Designing a minibinder for a Clostridium 5-nitroimidazole resistance protein

The target is the 5-nitroimidazole antibiotic resistance protein from Clostridium.

Target sequence: MDICNYKNLSTKDIIAILNEEKMCYLATTDTTNISSVPMWYVFDYSDDNLIFYFISNNTSQKIDNIYYTGIAGITLLQHHRCRKVESYKTIIANGTTTVINDIKEKISIIEKFKNKYNCITNFSCIDTSNIKFFKVTVSEITGRYYS

Starting binder sequence: RRLADLTLADFSAFAEWANENDDRFQARAAALGDEGEAESISRFLDYLFLLDAAGDDDDAKEEIREDILEEYEEASDDVREKIEEIVDEFDEAQ

A model of the two together, with the target as the first chain:
């Protein structure tokens, strides 16, 4: 059942949610299959340009899809419940993907993750020999508030 | 031993070791009284993480090493001294 009563979120509300949340769902495709996986993210927003950044294992389906089609969707849900009154805020973004090879850009991304999340050591528990950096440059974004 | 004297193999081992101790070194950098020096040390540690993440790609590691040494040479005397202290700790831990 589609949720039919909602208000649009402003850009300010969308950015506030992005600052509050840690994980999104990243959707990618090779045109035959769809991958949708939870991902930790960081982002930049300036001059109406929204970019999401990700660090991922190179051997995953999402990386293959990124190389093949170069498109991605991002979904976030923020659920809040107070005394049986529930509200939901959703963000749906679509854009194009770019694998990041520039060393200085990679350093900037690492620093963003460290600032948003406690510690880089969460990355050091991952096999580092196959890490890929990529971004999603958002072309369309919609925020909705359901209560 | 000085950072520039490390071979690529030693540099890789240093990066792996520093990454295993990243929490400690990042906390030590954050405790410095000069924000610019703290940022420089933190960025140096981030470069070491990236070098370790390059795995078996020696060309990528060499490129990252070159960026590290350039940043090191452009850094203040105080920052370079702090980095050399970390290298000394690595040497003692071996």
């Amino acid at each position: 059942m589609d949720i039919c009563n909602y208000k649009n979120l402003s850009t300010k509300d969308i950015i506030a949610i992005l600052n509050e949340e840690k994980m999104c769902y990243l959707a990618t495709t090779d045109t035959t299959n769809i991958s949708s996986v939870p991902m930790w993210y960081v982002f930049d927003y300036s001059d109406d340009n929204l970019i999401f950044y990700f660090i991922s294992n190179n051997t995953s389906q999402k990386i293959d899809n990124i190389y093949y089609t170069g498109i991605a969707g991002i979904t976030l849900l923020q659920h809040h419940r107070c005394r049986k009154v529930e509200s939901y805020k959703t963000i749906i973004a679509n854009g194009t993907t770019t694998v990041i090879n520039d060393i200085k850009e990679k350093i900037s991304i690492i620093e963003k993750f460290k600032n948003k999340y406690n510690c880089i050591t969460n990355f050091s528990c991952i096999d580092t020999s196959n890490i890929k950096f990529f971004k999603v440059t958002v072309s369309e974004i919609t925020g909705r508030y359901y209560s | 031993r000085r950072l520039a004297d490390l071979t690529l193999a030693d540099f890789s081992a240093f990066a792996e070791w520093a990454n295993e101790n990243d929490d400690r070194f990042q906390a030590r950098a954050a405790a410095l009284g000069d924000e610019g020096e703290a940022e420089s040390i933190s960025r140096f540690l981030d470069y070491l993480f990236l070098l370790d993440a390059a795995g078996d790609d020696d060309d990528a590691k060499e490129e990252i090493r070159e960026d590290i040494l350039e940043e090191y040479e452009e850094a203040s005397d105080d920052v370079r001294e702090k980095i050399e202290e970390i290298v000394d700790e690595f040497d003692e831990a071996q």

All structures and binding effects described here are computed rather than measured.

Do the binder swaps L50I/D52V leave the target bound more firmly than the starting design does?

Prediction: No, less firmly. On binder helix 2, I50 keeps leucine's contacts with target K106, I107, I110 and F133, while V52 rests against target T128, which aspartate only grazed. These contacts do not explain the loss. The starting design remains the running best.

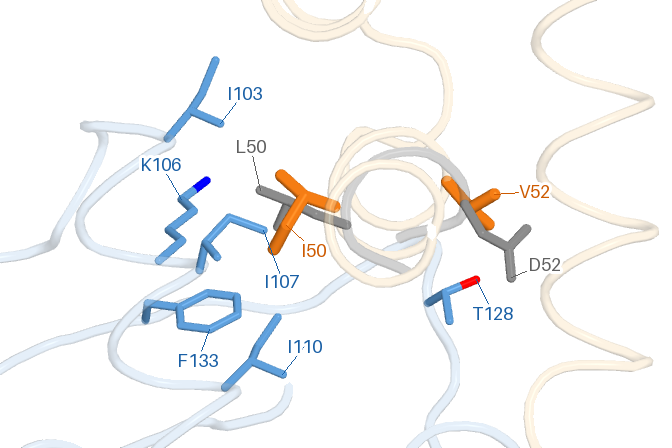
L50I/D52V beside target K106, I107, I110, T128 and F133, with old side chains gray, new ones orange and target residues blue. Here and below, any dashes link polar atoms that lie close in one sampled model; a bond that most other predictions lack is treated as absent in the text.

True or false: Y47I/D52Q strengthens binding to the target.

Prediction: False; binding gets much weaker. Binder Y47, on helix 2, lay against target I103 and I107 and hydrogen-bonded to K104. The candidate cannot be placed reliably on the target. Losing the ring may matter, though the effect of Q52 cannot be separated.

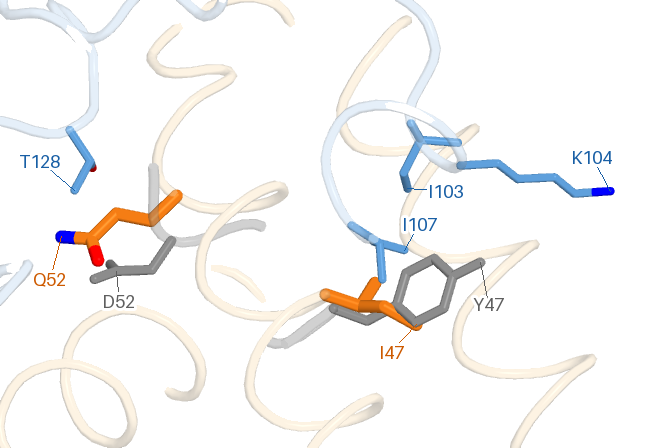
Y47I/D52Q with target I103, K104, I107 and T128.

Is D23E/Y47F an upgrade over the running best for binding?

Prediction: No, it's a downgrade. Binder F47 still covers target I103 and I107 but lacks the hydroxyl that bonded to K104. On helix 1, E23 loses a faint contact with target C119. Either loss could contribute, even as binder F49 gains contact with target T128.

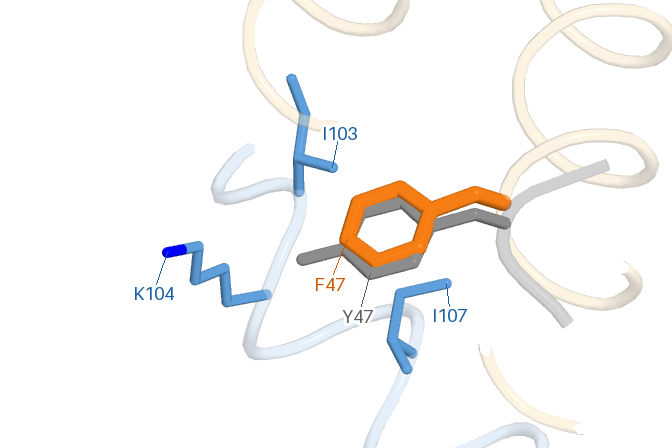
Y47F with target I103, K104 and I107.

Does D52V/E63D hold the target more firmly than the running best does?

Prediction: No, about as firmly. Binder V52 only brushes target T128 and S129. On helix 3, the shorter D63 loses most of its contact with target I103, while binder F49 gains target T128. The running best stays.

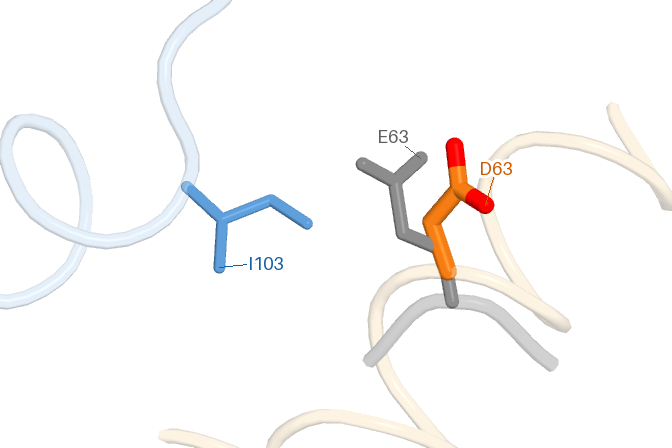
E63D with target I103.

True or false: L50R/D67K improves binding.

Prediction: False; binding gets far weaker, and no dependable pose emerges. Arginine puts a charge where binder L50 nestled among target I107, I110 and F133, probably a poor match. On helix 3, K67 also reverses a charge near target I103, so either swap may be responsible.

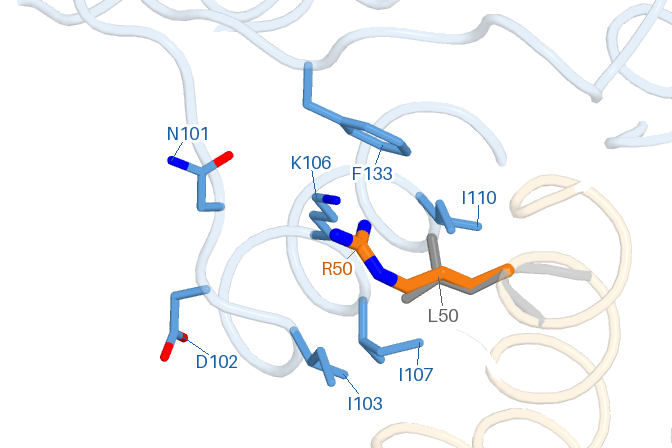
L50R laid onto the earlier design's pose, with target I103, K106, I107, I110 and F133.

For binding, is L51I/D52H an upgrade?

Prediction: No, it's a sideways move. Binder position 51, on helix 2, makes no lasting target contact with either side chain. H52 turns a glancing touch on target T128 into a hydrogen bond, without evident benefit. Neither swap is kept.

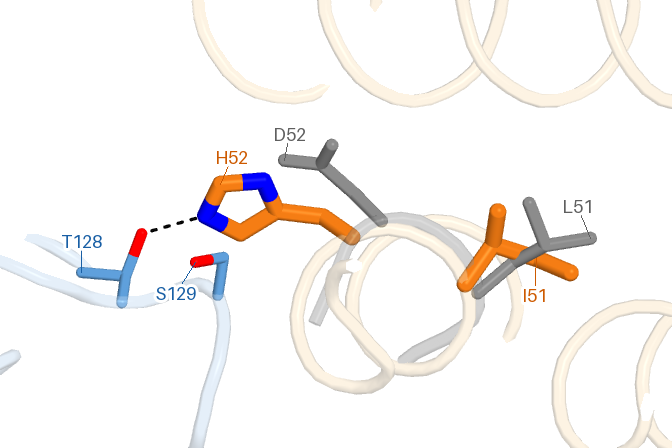
L51I/D52H with target T128 and S129.

Does R43M/L50Y leave the target more firmly bound?

Prediction: No, far less firmly. Binder R43, on helix 2, leaned on target I107, which L50 also touched. Tyrosine may be too bulky for leucine's site, but without a trustworthy pose the cause remains uncertain.

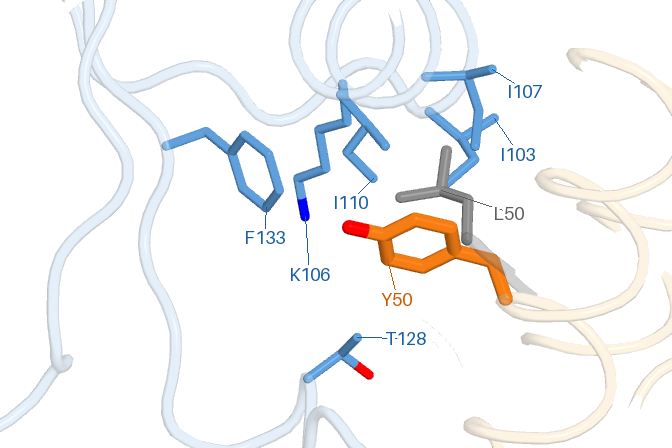
L50Y with target K106, I107, I110 and F133.

True or false: A60E/D67H strengthens binding to the target.

Prediction: True, binding improves. Both swaps sit on binder helix 3. E60 forms a salt bridge with target K106, where alanine made no stable contact. H67 lies against target I103 and K104, whereas aspartate only skimmed I103. Both charge pairing and broader packing plausibly help. This candidate becomes the running best.

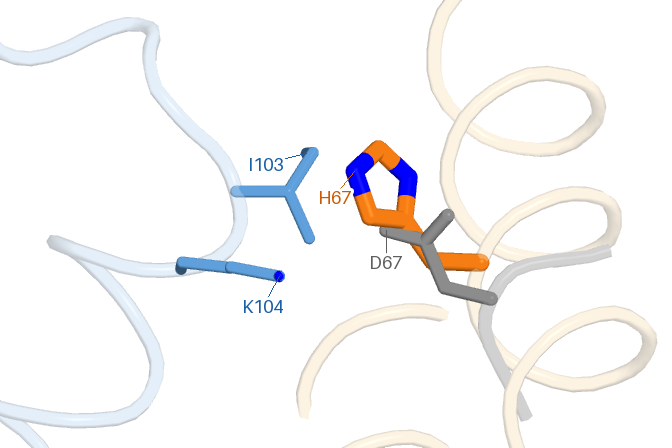
D67H with target I103 and K104.

Is D46N/F49W an upgrade over the running best for binding?

Prediction: Yes, it's an upgrade. On binder helix 2, D46 paired with target K114 but sat close to the negative E111. Neutral N46 hydrogen-bonds to K114 and keeps its packing there and on target I110, probably easing repulsion. The larger W49 retains target I110 and F123 but leaves T128. Neither swap can be credited alone, and both join the running best.

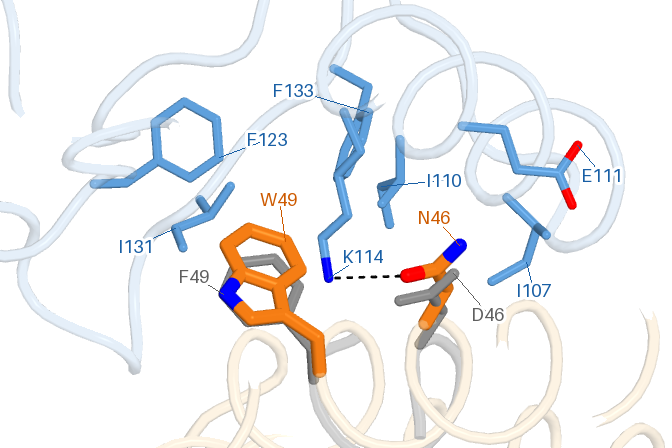
D46N/F49W with target I110, E111, K114 and F123.

Does N19Q/G33P hold the target more firmly than the running best does?

Prediction: No, about as firmly. Binder positions 19, on helix 1, and 33, in a loop, make no persistent target contact before or after. The salt bridge from binder D22 to target K114 disappears at little apparent cost. The swaps are dropped.

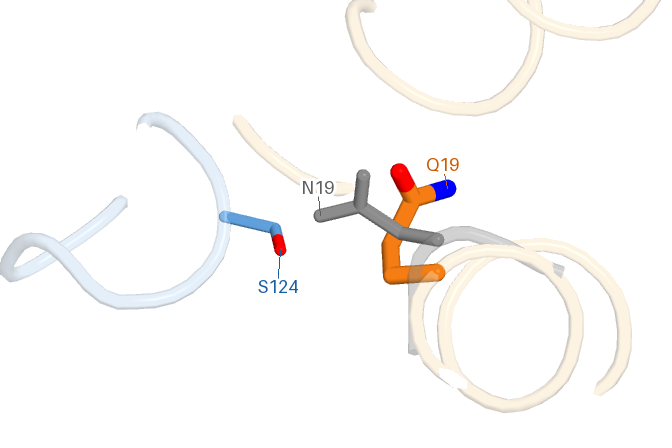
N19Q with target S124.

True or false: A4T/D52Y strengthens binding.

Prediction: False; binding is essentially unchanged. Binder loop position 4 does not engage the target in either form. Y52 makes fuller contact with target T128 than aspartate did, but that seems to offer little. The running best stands.

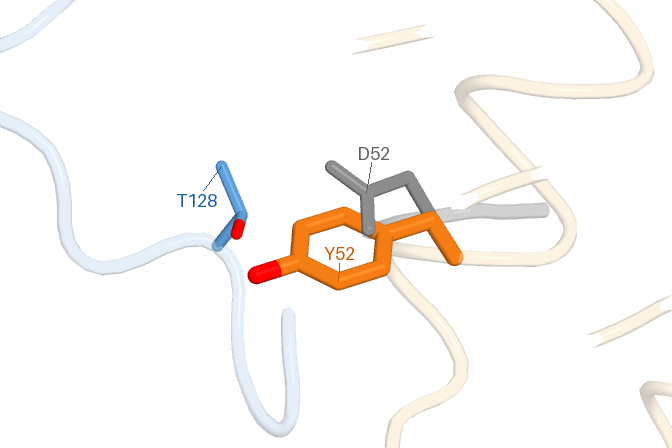
D52Y with target T128.

Is D22H/R43Y an upgrade for binding?

Prediction: No, it's a downgrade. In the running best, binder D22 and R43 form salt bridges with target K114 and E111, respectively. Both vanish, and the binder docks differently: H22 reaches target N122 and S124, while Y43 meets target I110, K114 and T121 and hydrogen-bonds to the K114 backbone. These contacts apparently cannot replace the charge pairs.

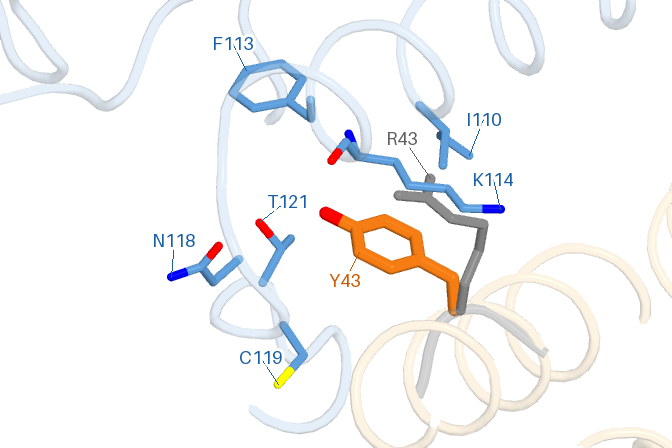
R43Y with target I110, K114 and T121, the old binder laid onto the new pose.

Does R43M/A54S leave the target bound more firmly?

Prediction: No, less firmly. Binder M43 touches target I110, E111 and K114 but cannot form arginine's salt bridge. S54, on helix 2, loses a light touch on target S129. The binder shifts, with helix 1 bonding to target N122 and S124, while D22 and N46 lose their bonds to target K114. That disruption may explain the decline.

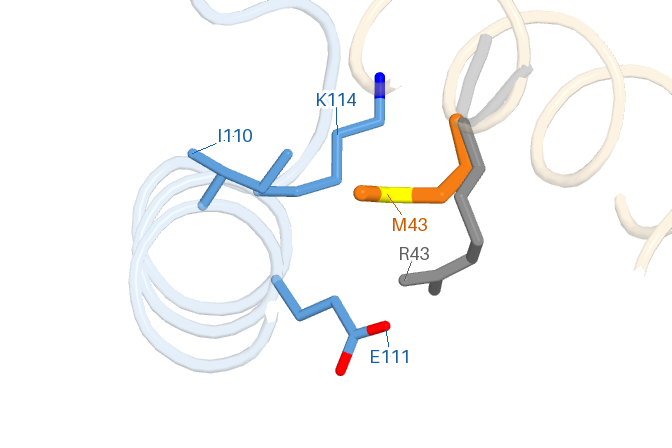
R43M with target I110, E111 and K114, the old binder laid onto the new pose.

True or false: D22N/L50F improves binding to the target.

Prediction: False; binding gets much weaker. Binder N22 gives up the salt bridge with target K114 and rests on S124. F50 keeps leucine's neighbors, but the binder moves: N46 loses target I110 and its bond to K114, and A53 leaves target I131. The lost charge, the bulkier ring or both may outweigh new hydrogen bonds from binder D23 and Q26.

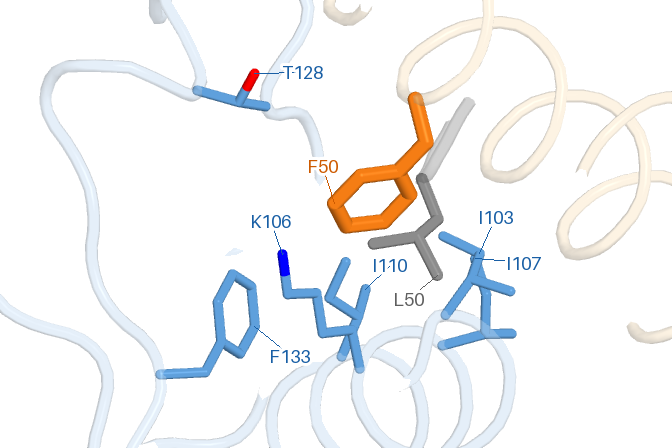
L50F with target I103, K106, I107, I110 and F133.

Is N46Q/E60M an upgrade over the running best for binding?

Prediction: No, it's a large downgrade. The longer binder Q46 keeps target I110 but loses K114, as does binder D22 its bridge to that lysine. M60 trades the salt bridge with target K106 for packing on I103. Losing polar partners for both lysines is a likely cause.

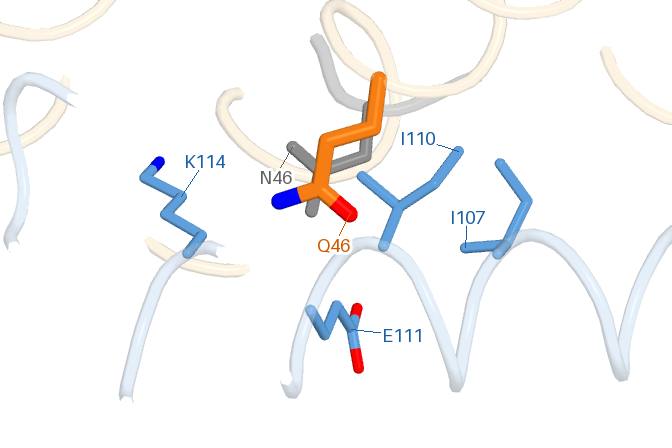
N46Q with target I107, I110, E111 and K114.

Does E60T/E63K hold the target more firmly?

Prediction: No, far less firmly. Binder T60 loses the bridge to target K106, K63 scarcely reaches target I103 where glutamate packed, and binder L50 also loses I103. Replacing two acids and adding a positive charge probably suits this lysine-bearing surface poorly.

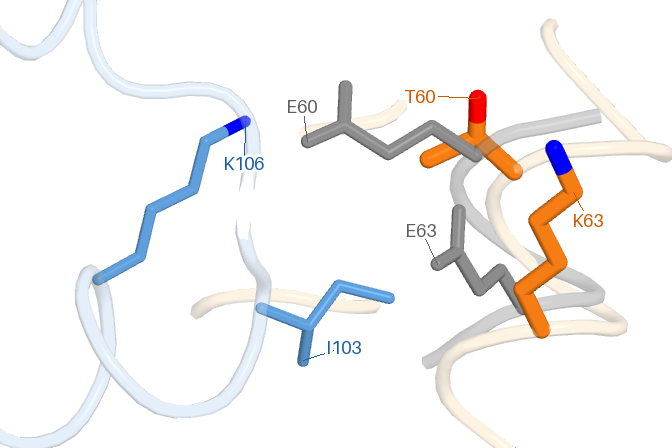
E60T/E63K with target I103 and K106.

True or false: R43M/A54E strengthens binding.

Prediction: False; binding gets much weaker. Binder E54 gains a salt bridge with target K106, but in a different docking arrangement, where M43 lies on target K114 and I120 and the bridge to E111 is gone. The new charge pair apparently does not make up for the rearrangement.

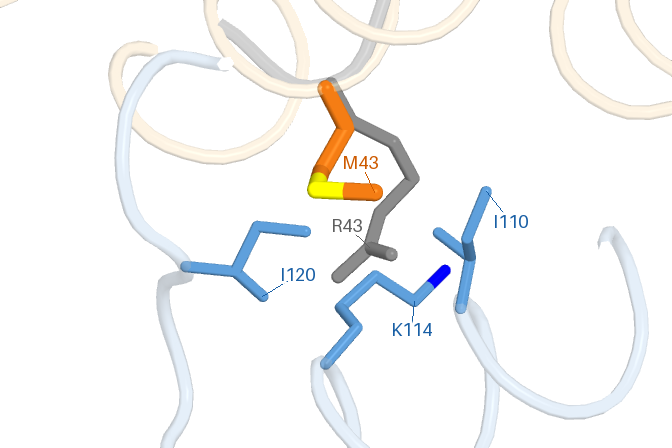
R43M with target I110, K114 and I120, the old binder laid onto the new pose.

The best design overall carries D46N/F49W/A60E/D67H and is predicted to bind far better than the start.

Final binder sequence: RRLADLTLADFSAFAEWANENDDRFQARAAALGDEGEAESISRFLNYLWLLDAAGDDDDEKEEIREHILEEYEEASDDVREKIEEIVDEFDEAQ

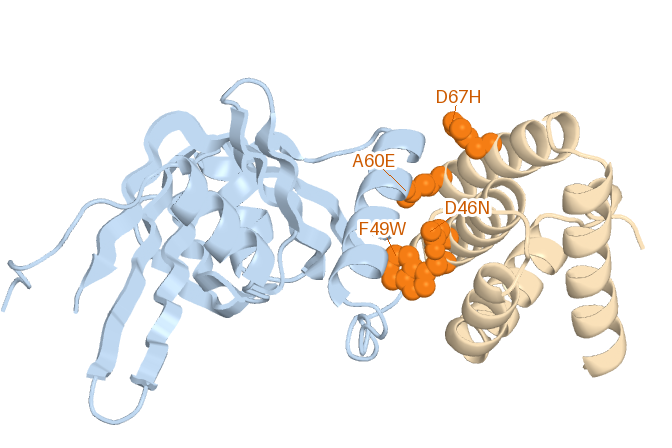
The final complex, with the target pale blue, the binder pale orange and side chains that differ from the start as orange spheres.

The predictions favor a binder that covers the target's hydrophobic I103, I107 and I110 and complements the charges around them. On binder helix 2, that means tyrosine at 47 against target I103 and I107, an aromatic such as tryptophan at 49 against I110 and F123, and leucine at 50 reaching all three isoleucines and F133. Binder A53 adds contact with target I131. On helix 3, E63, I64 and H67 gather around target I103.

Around this core, the favored binder residues are an acid at 60 for target K106, arginine at 43 for target E111, and a short, neutral asparagine at 46 for target K114. Binder D22 also pairs with K114, though one candidate loses that bridge with little predicted effect.

The predictions disfavor candidates that replace binder L50, Y47 or R43, or remove the acid at 60, although these swaps always come paired with another, so individual blame is an inference. Extra contact from binder position 52 to target T128 brings no predicted gain, and neither do new contacts that come with a displaced binder.